The target, a DUF2508 domain-containing protein from Peptostreptococcaceae: MTYINFFKKEIDEEDQLINELRNAYSDLKSAESFFQSVKDPDLVDYAVFRLEAAKSRYSYFLKKAKESGVKSKSVYSL

The starting antibody Fv: VH: QVQLQQSGAELMKPGASVKISCKSTGYTFTDYYMEWIKQRPGHGLEWIGEIDPEDGKTNYNEKFKGKATFTADTSSNTAYMQLSSLTFEDSAVYYCARLEDLFVLEIIDYWGQGTSVTVSS VL: DIVMTQSPSSLSASLGGRVTITCKASQDIDGELGWYQHRPGKGPRLLIHYTFILDPGIPSRFSGGGSGRDYSFNISNLEPEDIATYYCLQTYSKYTFGGGTKLEIK

Predicted complex (target, then binder):
Amino acid sequence: MTYINFFKKEIDEEDQLINELRNAYSDLKSAESFFQSVKDPDLVDYAVFRLEAAKSRYSYFLKKAKESGVKSKSVYSL
Amino acid sequence: QVQLQQSGAELMKPGASVKISCKSTGYTFTDYYMEWIKQRPGHGLEWIGEIDPEDGKTNYNEKFKGKATFTADTSSNTAYMQLSSLTFEDSAVYYCARLEDLFVLEIIDYWGQGTSVTVSS
Amino acid sequence: DIVMTQSPSSLSASLGGRVTITCKASQDIDGELGWYQHRPGKGPRLLIHYTFILDPGIPSRFSGGGSGRDYSFNISNLEPEDIATYYCLQTYSKYTFGGGTKLEIK
Repeated sequence: MTYINFFKKEIDEEDQLINELRNAYSDLKSAESFFQSVKDPDLVDYAVFRLEAAKSRYSYFLKKAKESGVKSKSVYSL
Repeated sequence: QVQLQQSGAELMKPGASVKISCKSTGYTFTDYYMEWIKQRPGHGLEWIGEIDPEDGKTNYNEKFKGKATFTADTSSNTAYMQLSSLTFEDSAVYYCARLEDLFVLEIIDYWGQGTSVTVSS
Repeated sequence: DIVMTQSPSSLSASLGGRVTITCKASQDIDGELGWYQHRPGKGPRLLIHYTFILDPGIPSRFSGGGSGRDYSFNISNLEPEDIATYYCLQTYSKYTFGGGTKLEIK
């Protein structure tokens, strides 16, 4: 394994973790929006389970990002 | 284990300056912004500003421009806030706190224990 | 600047009871609101971020909700260690705290 391949592998793992966190956050927003808007009583249980799953997935990837030291500062930061 | 350890209480005279330290352990200091927050008795919490320890770039609440100055020392993993031209209104407990910035979310997750600054004649 | 109006400023409740604290933002903050516990002699502690996401290690008797401008925070099954001041914090545009709620257990 060359230095380039080793370095590229570490970058790919960090990018994948950030991407998973971004996707989990997007899914969380979508699940919350659906839960707030559901009117069909037959869909209430689905809305609750979907929201709880999205929370769990988001929390997992947030924890992993904190443990690995992955950091992406806001585009609005100075 | 993330910890933010602040320097001890300060008793100051009006017109003086004071420098508060905030030492970080348990994480990579340069990966996170450091926030500074003021708490006056009866006035709740007020954001002073932030510093990026990686490059020293700062962002101040307009109310505190000219009052507060932030610095960071990456060799000691320590952030500093200097308060200048102290008045009685500067008497407060001051906190440092870490900003977790993961693209789409900003989370102030860990706080120091606070540093009491008392300005009296 | 976004103004956060937190209510009530203080409240008293019994052990094992339930309390609700609210924060109203001066504009829509898209759920970017956290809740903090501040016990005397210690630094604030993050309880909840993004309206309803518990920080790791926080008991499920703490909960949050709301959207837009209107947010709520609940503590159920109150314990003596819950004596503290609680703050909301918006992170949508810069950082603005609510005025705080001092909780006492009678």

The site combines a helical face, including L21, Y25, Y58, L62 and K66, with a loop carrying K71 and K73. Antibody residues are marked HC (heavy chain) or LC (light chain) and numbered sequentially along each chain; unmarked residues belong to the target. Every structure and every effect on binding here comes from a computer model's assessment, not from measurement.

What do HC Y33V and LC F52W do? HC Y33 rests against K73, and LC F52 against L28, E32, L51 and K55.

Prediction: The modelled interface deteriorates. The antibody cannot be placed reliably, so no contacts explain the loss.

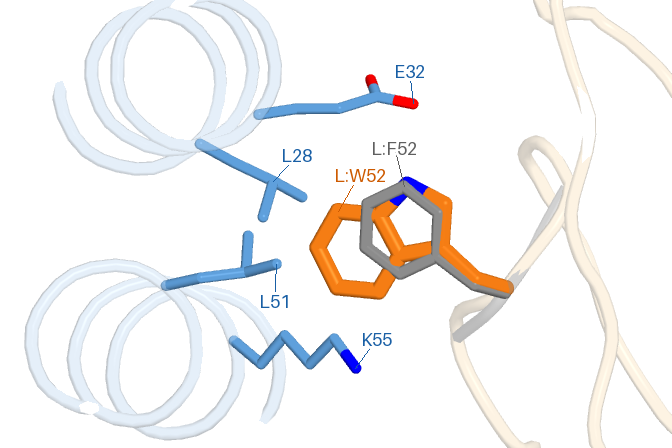
LC F52W overlaid on the earlier pose, with the old side chain gray, the new one orange, and target L28, E32, L51 and K55 blue. Dashes in these pictures mark polar contacts in a single prediction; the description keeps to bonds found in a majority of the models.

What about HC D31R, Y32R and D101G? HC D31 touches K71, HC Y32 grazes K66 and G69, and HC D101 grazes S72 and K73.

Prediction: The modelled interface improves, making this the running best. In a shifted pose, HC R31 hydrogen-bonds to the backbone of G69 and S72, HC R32 to that of K66 and V70, and the HC G101 backbone to S72 and K73. Arginine suits exposed carbonyls, and glycine probably lets the backbones approach, though no edit can be credited alone.

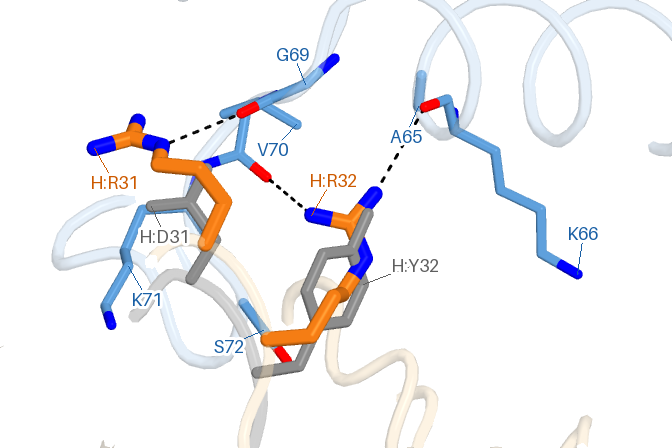
HC D31R and Y32R beside K66, G69, V70, K71 and S72.

How do HC E50N, F103L and D109N fare? The two acids pair with K73 and K66 respectively, while HC F103 lies against L21, R22 and Y25.

Prediction: Predicted binding is sharply reduced, with no dependable pose. Neutralizing two lysine partners is a plausible cause.

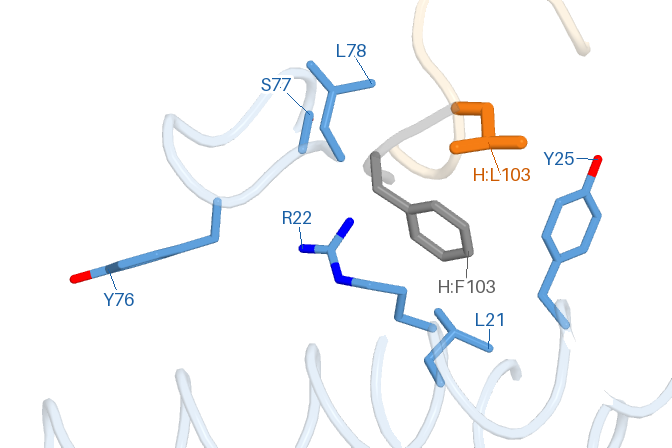
HC F103L overlaid on the earlier pose near L21, R22 and Y25.

What follows from HC R32E, D52W and E100V with LC H49V? HC R32 bonds to the K66 and V70 backbone, HC D52 pairs with K71, HC E100 touches K66, and LC H49 hydrogen-bonds to Y58.

Prediction: The modelled interface deteriorates badly. The pose is uncertain, but glutamate cannot donate arginine's hydrogen bonds, and other polar links probably go too.

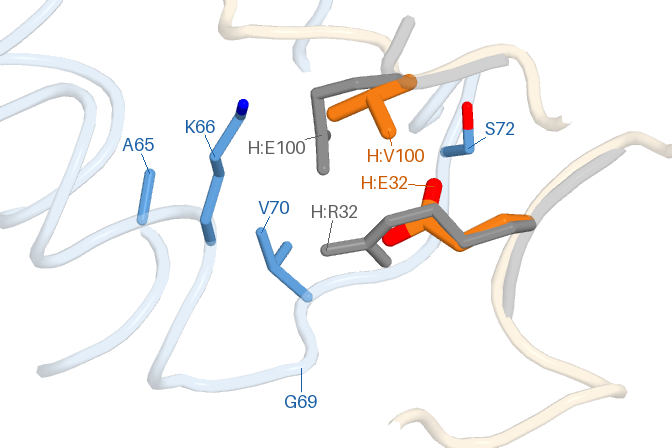
HC R32E and E100V overlaid on the earlier pose near K66, G69 and V70.

And HC L99I, L102D, L105I and D109R? HC L99 meets S72 and K73, HC L102 touches L21, HC L105 covers L21, Y25 and Y58, and HC D109 pairs with K66.

Prediction: Predicted binding is greatly reduced, and no trustworthy pose emerges. An acid beside oily L21 and a positive charge facing K66 are both likely liabilities.

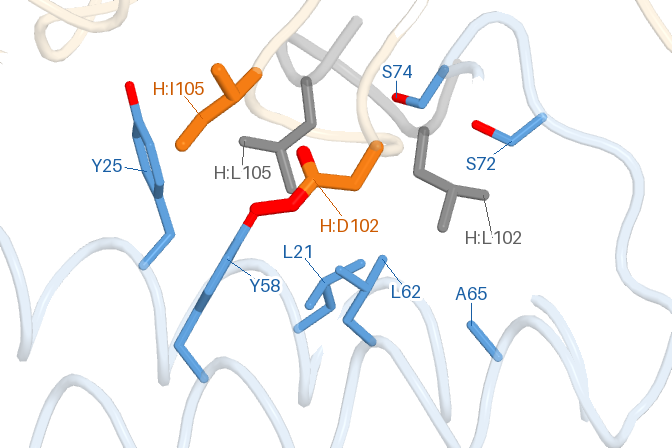
HC L102D and L105I with L21, Y25, Y58 and L62.

What changes with HC R31Q and L99D? HC R31 engages G69, K71 and S72; HC L99 bonds through its backbone to S72 and leans on K73.

Prediction: The modelled interface deteriorates. HC D99 gains a salt bridge to K73, but HC Q31 merely rests on G69. Hydrogen bonds to G69, V70 and S72 disappear, apparently outweighing the added charge pairing.

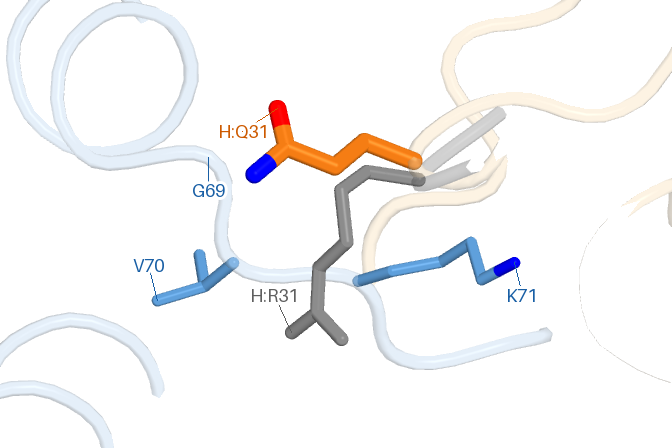
HC R31Q beside G69, V70 and K71.

What happens with HC Y33E and L99W? Both original residues touch K73, and HC L99 also bonds to S72.

Prediction: Predicted binding is much reduced. Without a reliable pose the reason is unclear, though tryptophan may crowd the target loop.

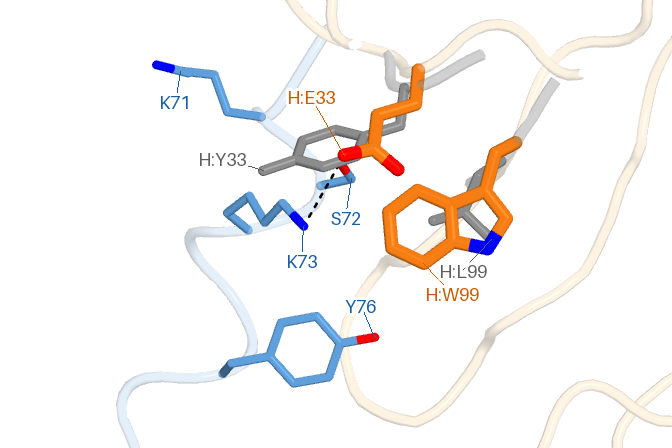
HC Y33E and L99W near K71, S72, K73 and Y76.

How about HC Y33W, L102F and F103L with LC D30E? In order, the old residues contact K73; L21; L21, R22 and Y25; and K29.

Prediction: Predicted binding is essentially unchanged, so the running best stays. HC W33 adds S74 and S77, and HC F102 spreads onto I18, L62, A65, V70 and S72. However, HC L103 keeps only R22, and the K29 salt bridge is lost. Gains and losses may cancel.

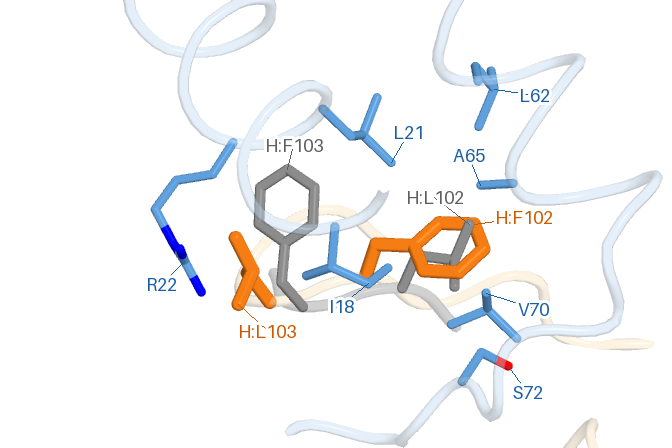
HC L102F and F103L among I18, L21, R22, L62 and A65.

What do HC R31D and F103L do together? The arginine holds G69, K71 and S72, while the phenylalanine covers L21, R22 and Y25.

Prediction: This trial reduces predicted binding. HC D31 only touches K71, HC L103 loses Y25, and HC R32 releases the K66 backbone. A looser hold on the loop and thinner packing could both contribute.

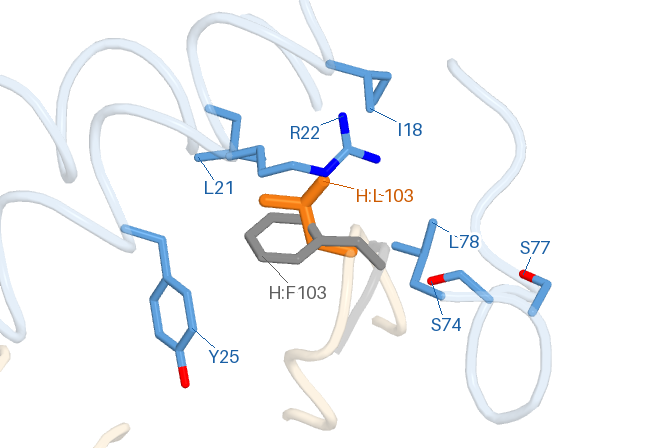
HC F103L near I18, L21, R22 and Y25.

What about HC E106F and LC D55E? HC E106 just brushes K73, and LC D55 has no consistent partner on the target.

Prediction: The modelled interface improves greatly, and both edits join the running best. HC F106 settles against K73, S74, V75 and L78, and LC Y95 gains contact with V75. Since LC E55 only grazes K66, the new nonpolar packing is the likelier explanation.

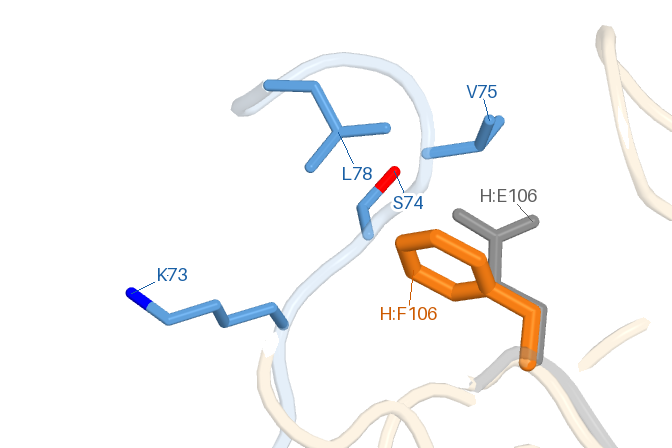
HC E106F with K73, S74, V75 and L78.

Where do HC R31S and Y33K with LC Y50N lead? HC R31 engages G69, K71 and S72, HC Y33 lies along S72 to S74, and LC Y50 covers Y25, L28 and K29.

Prediction: Predicted binding is strongly reduced. HC S31 keeps only its backbone bond to S72, HC K33 scarcely reaches S74, and LC N50 offers just a hydrogen bond to Y25. Packing seems to suffer on both the loop and the helical face.

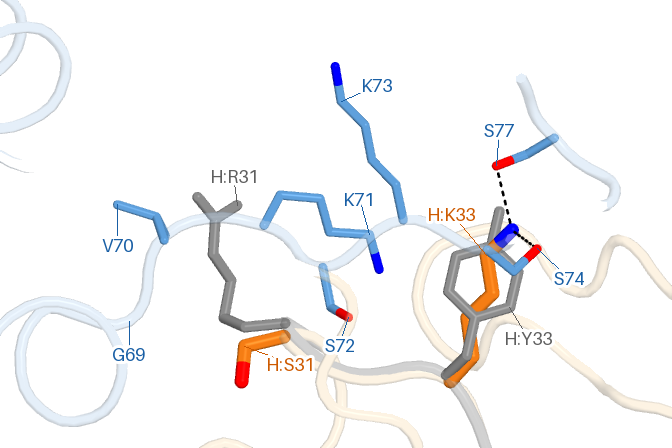
HC R31S and Y33K beside the target loop from G69 to S74.

What comes of HC T30S, Y33L, E100T and L105I? In order, the originals contact K71; S72 to S74; K66; and L21, Y25 and Y58.

Prediction: Predicted binding is improved, and all four edits are carried forward. Each position keeps its partners. Elsewhere, HC L102 gains I18 and A65 and LC I53 gains K55, while HC F103 loses L21 and HC F106 loses K73. Subtle repacking may help, but the contacts give no clear cause.

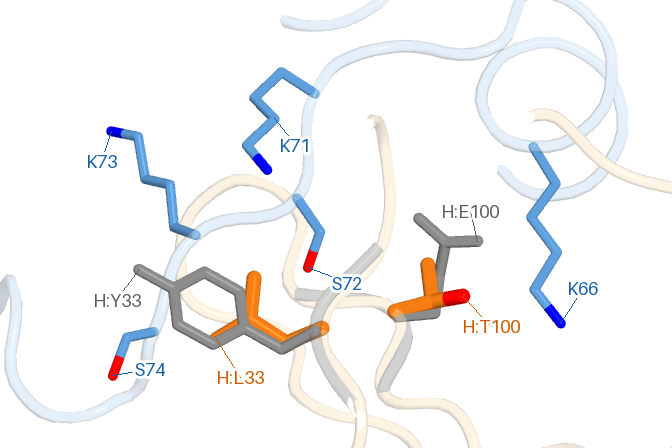
HC Y33L and E100T near K66, S72, K73 and S74.

How do HC R32Y, E54L and L102Y with LC I53V fare? HC R32 bonds to K66 and V70, and HC E54 pairs with K71. HC L102 sits among I18, L21, A65 and V70, and LC I53 against L28, K55 and Y58.

Prediction: The modelled interface deteriorates severely, leaving no credible pose. Lost polar links or a buried tyrosine hydroxyl might be responsible.

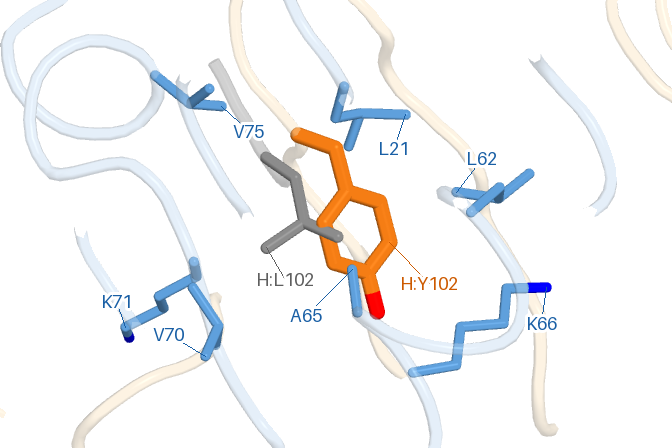
HC L102Y among L21, L62, A65 and V70.

And HC L102D with LC E32I and F52L? HC L102 touches I18, L21, A65 and V70, LC E32 hydrogen-bonds to Y25, and LC F52 covers target L28, E32 and K55.

Prediction: Predicted binding is heavily reduced. HC D102 only skims I18, R22 and K73, LC I32 hardly meets Y25, and LC L52 retains just K55. A charge probably suits the nonpolar patch poorly, though the light-chain losses may matter too.

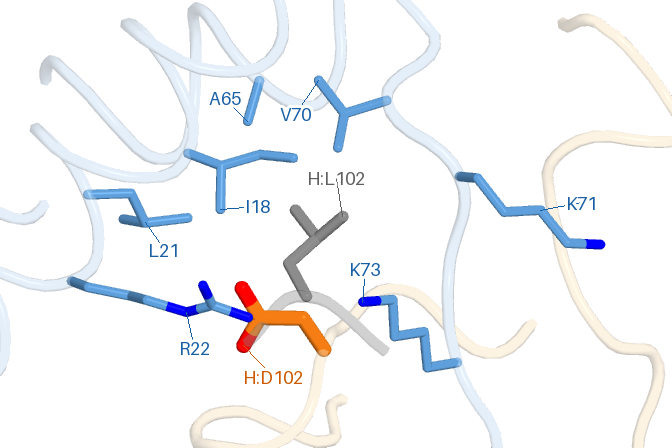
HC L102D near I18, L21, R22, A65 and V70.

What do HC D52Y, E54P, G101E and F106T bring? Both acids pair with K71, HC G101 bonds to S72 and K73, and HC F106 rests on S74, V75 and L78.

Prediction: The modelled interface deteriorates markedly, and the pose is unresolved. Disturbing several holds on the same stretch of target is the likely reason.

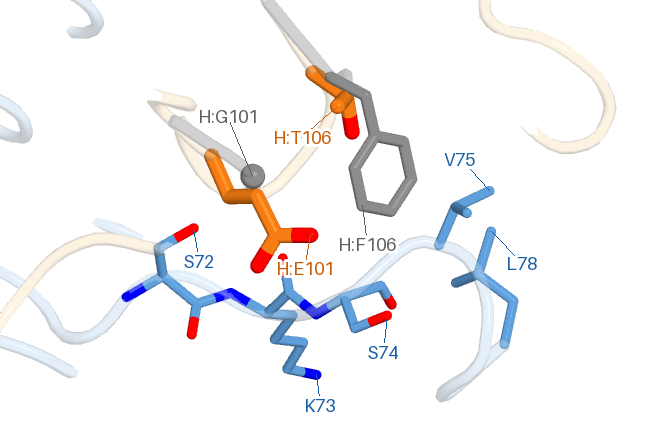
HC F106T and G101E overlaid on the earlier pose near S72, K73, V75 and L78.

The best design overall carries HC T30S, D31R, Y32R, Y33L, E100T, D101G, L105I and E106F, plus LC D55E. Its predicted binding is greatly improved over the start, and its interface is modelled with confidence.

Its sequence: VH: QVQLQQSGAELMKPGASVKISCKSTGYTFSRRLMEWIKQRPGHGLEWIGEIDPEDGKTNYNEKFKGKATFTADTSSNTAYMQLSSLTFEDSAVYYCARLTGLFVIFIIDYWGQGTSVTVSS VL: DIVMTQSPSSLSASLGGRVTITCKASQDIDGELGWYQHRPGKGPRLLIHYTFILEPGIPSRFSGGGSGRDYSFNISNLEPEDIATYYCLQTYSKYTFGGGTKLEIK

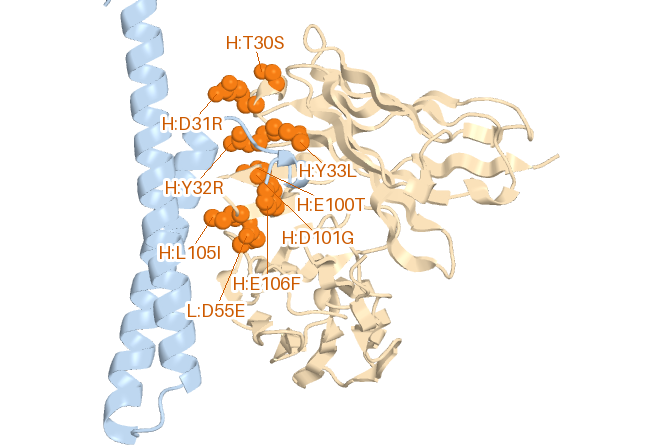
The final complex, with the target pale blue, the binder pale orange and side chains that differ from the start as orange spheres.

The predictions favor a binder that hydrogen-bonds along the target's K66 to K73 stretch, with arginines at HC 31 and 32 and glycine at HC 101. They also favor acids facing the lysines: HC D52 and E54 at K71, and HC D109 at K66.

The other main ingredient is nonpolar coverage. That means leucine, or perhaps phenylalanine, at HC 102 near L21 and A65, HC F103 and I105 around Y25, HC F106 against V75 and L78, and aromatic LC Y50 and F52 over L28. Leucine or an aromatic residue fits HC 33.

Edits always came in groups, so individual preferences are inferences. Still, the predictions argue against charge at HC 33 or 102, replacing the two arginines, removing the acids that face K66 and K71, and shrinking the aromatic side chains on the helical face.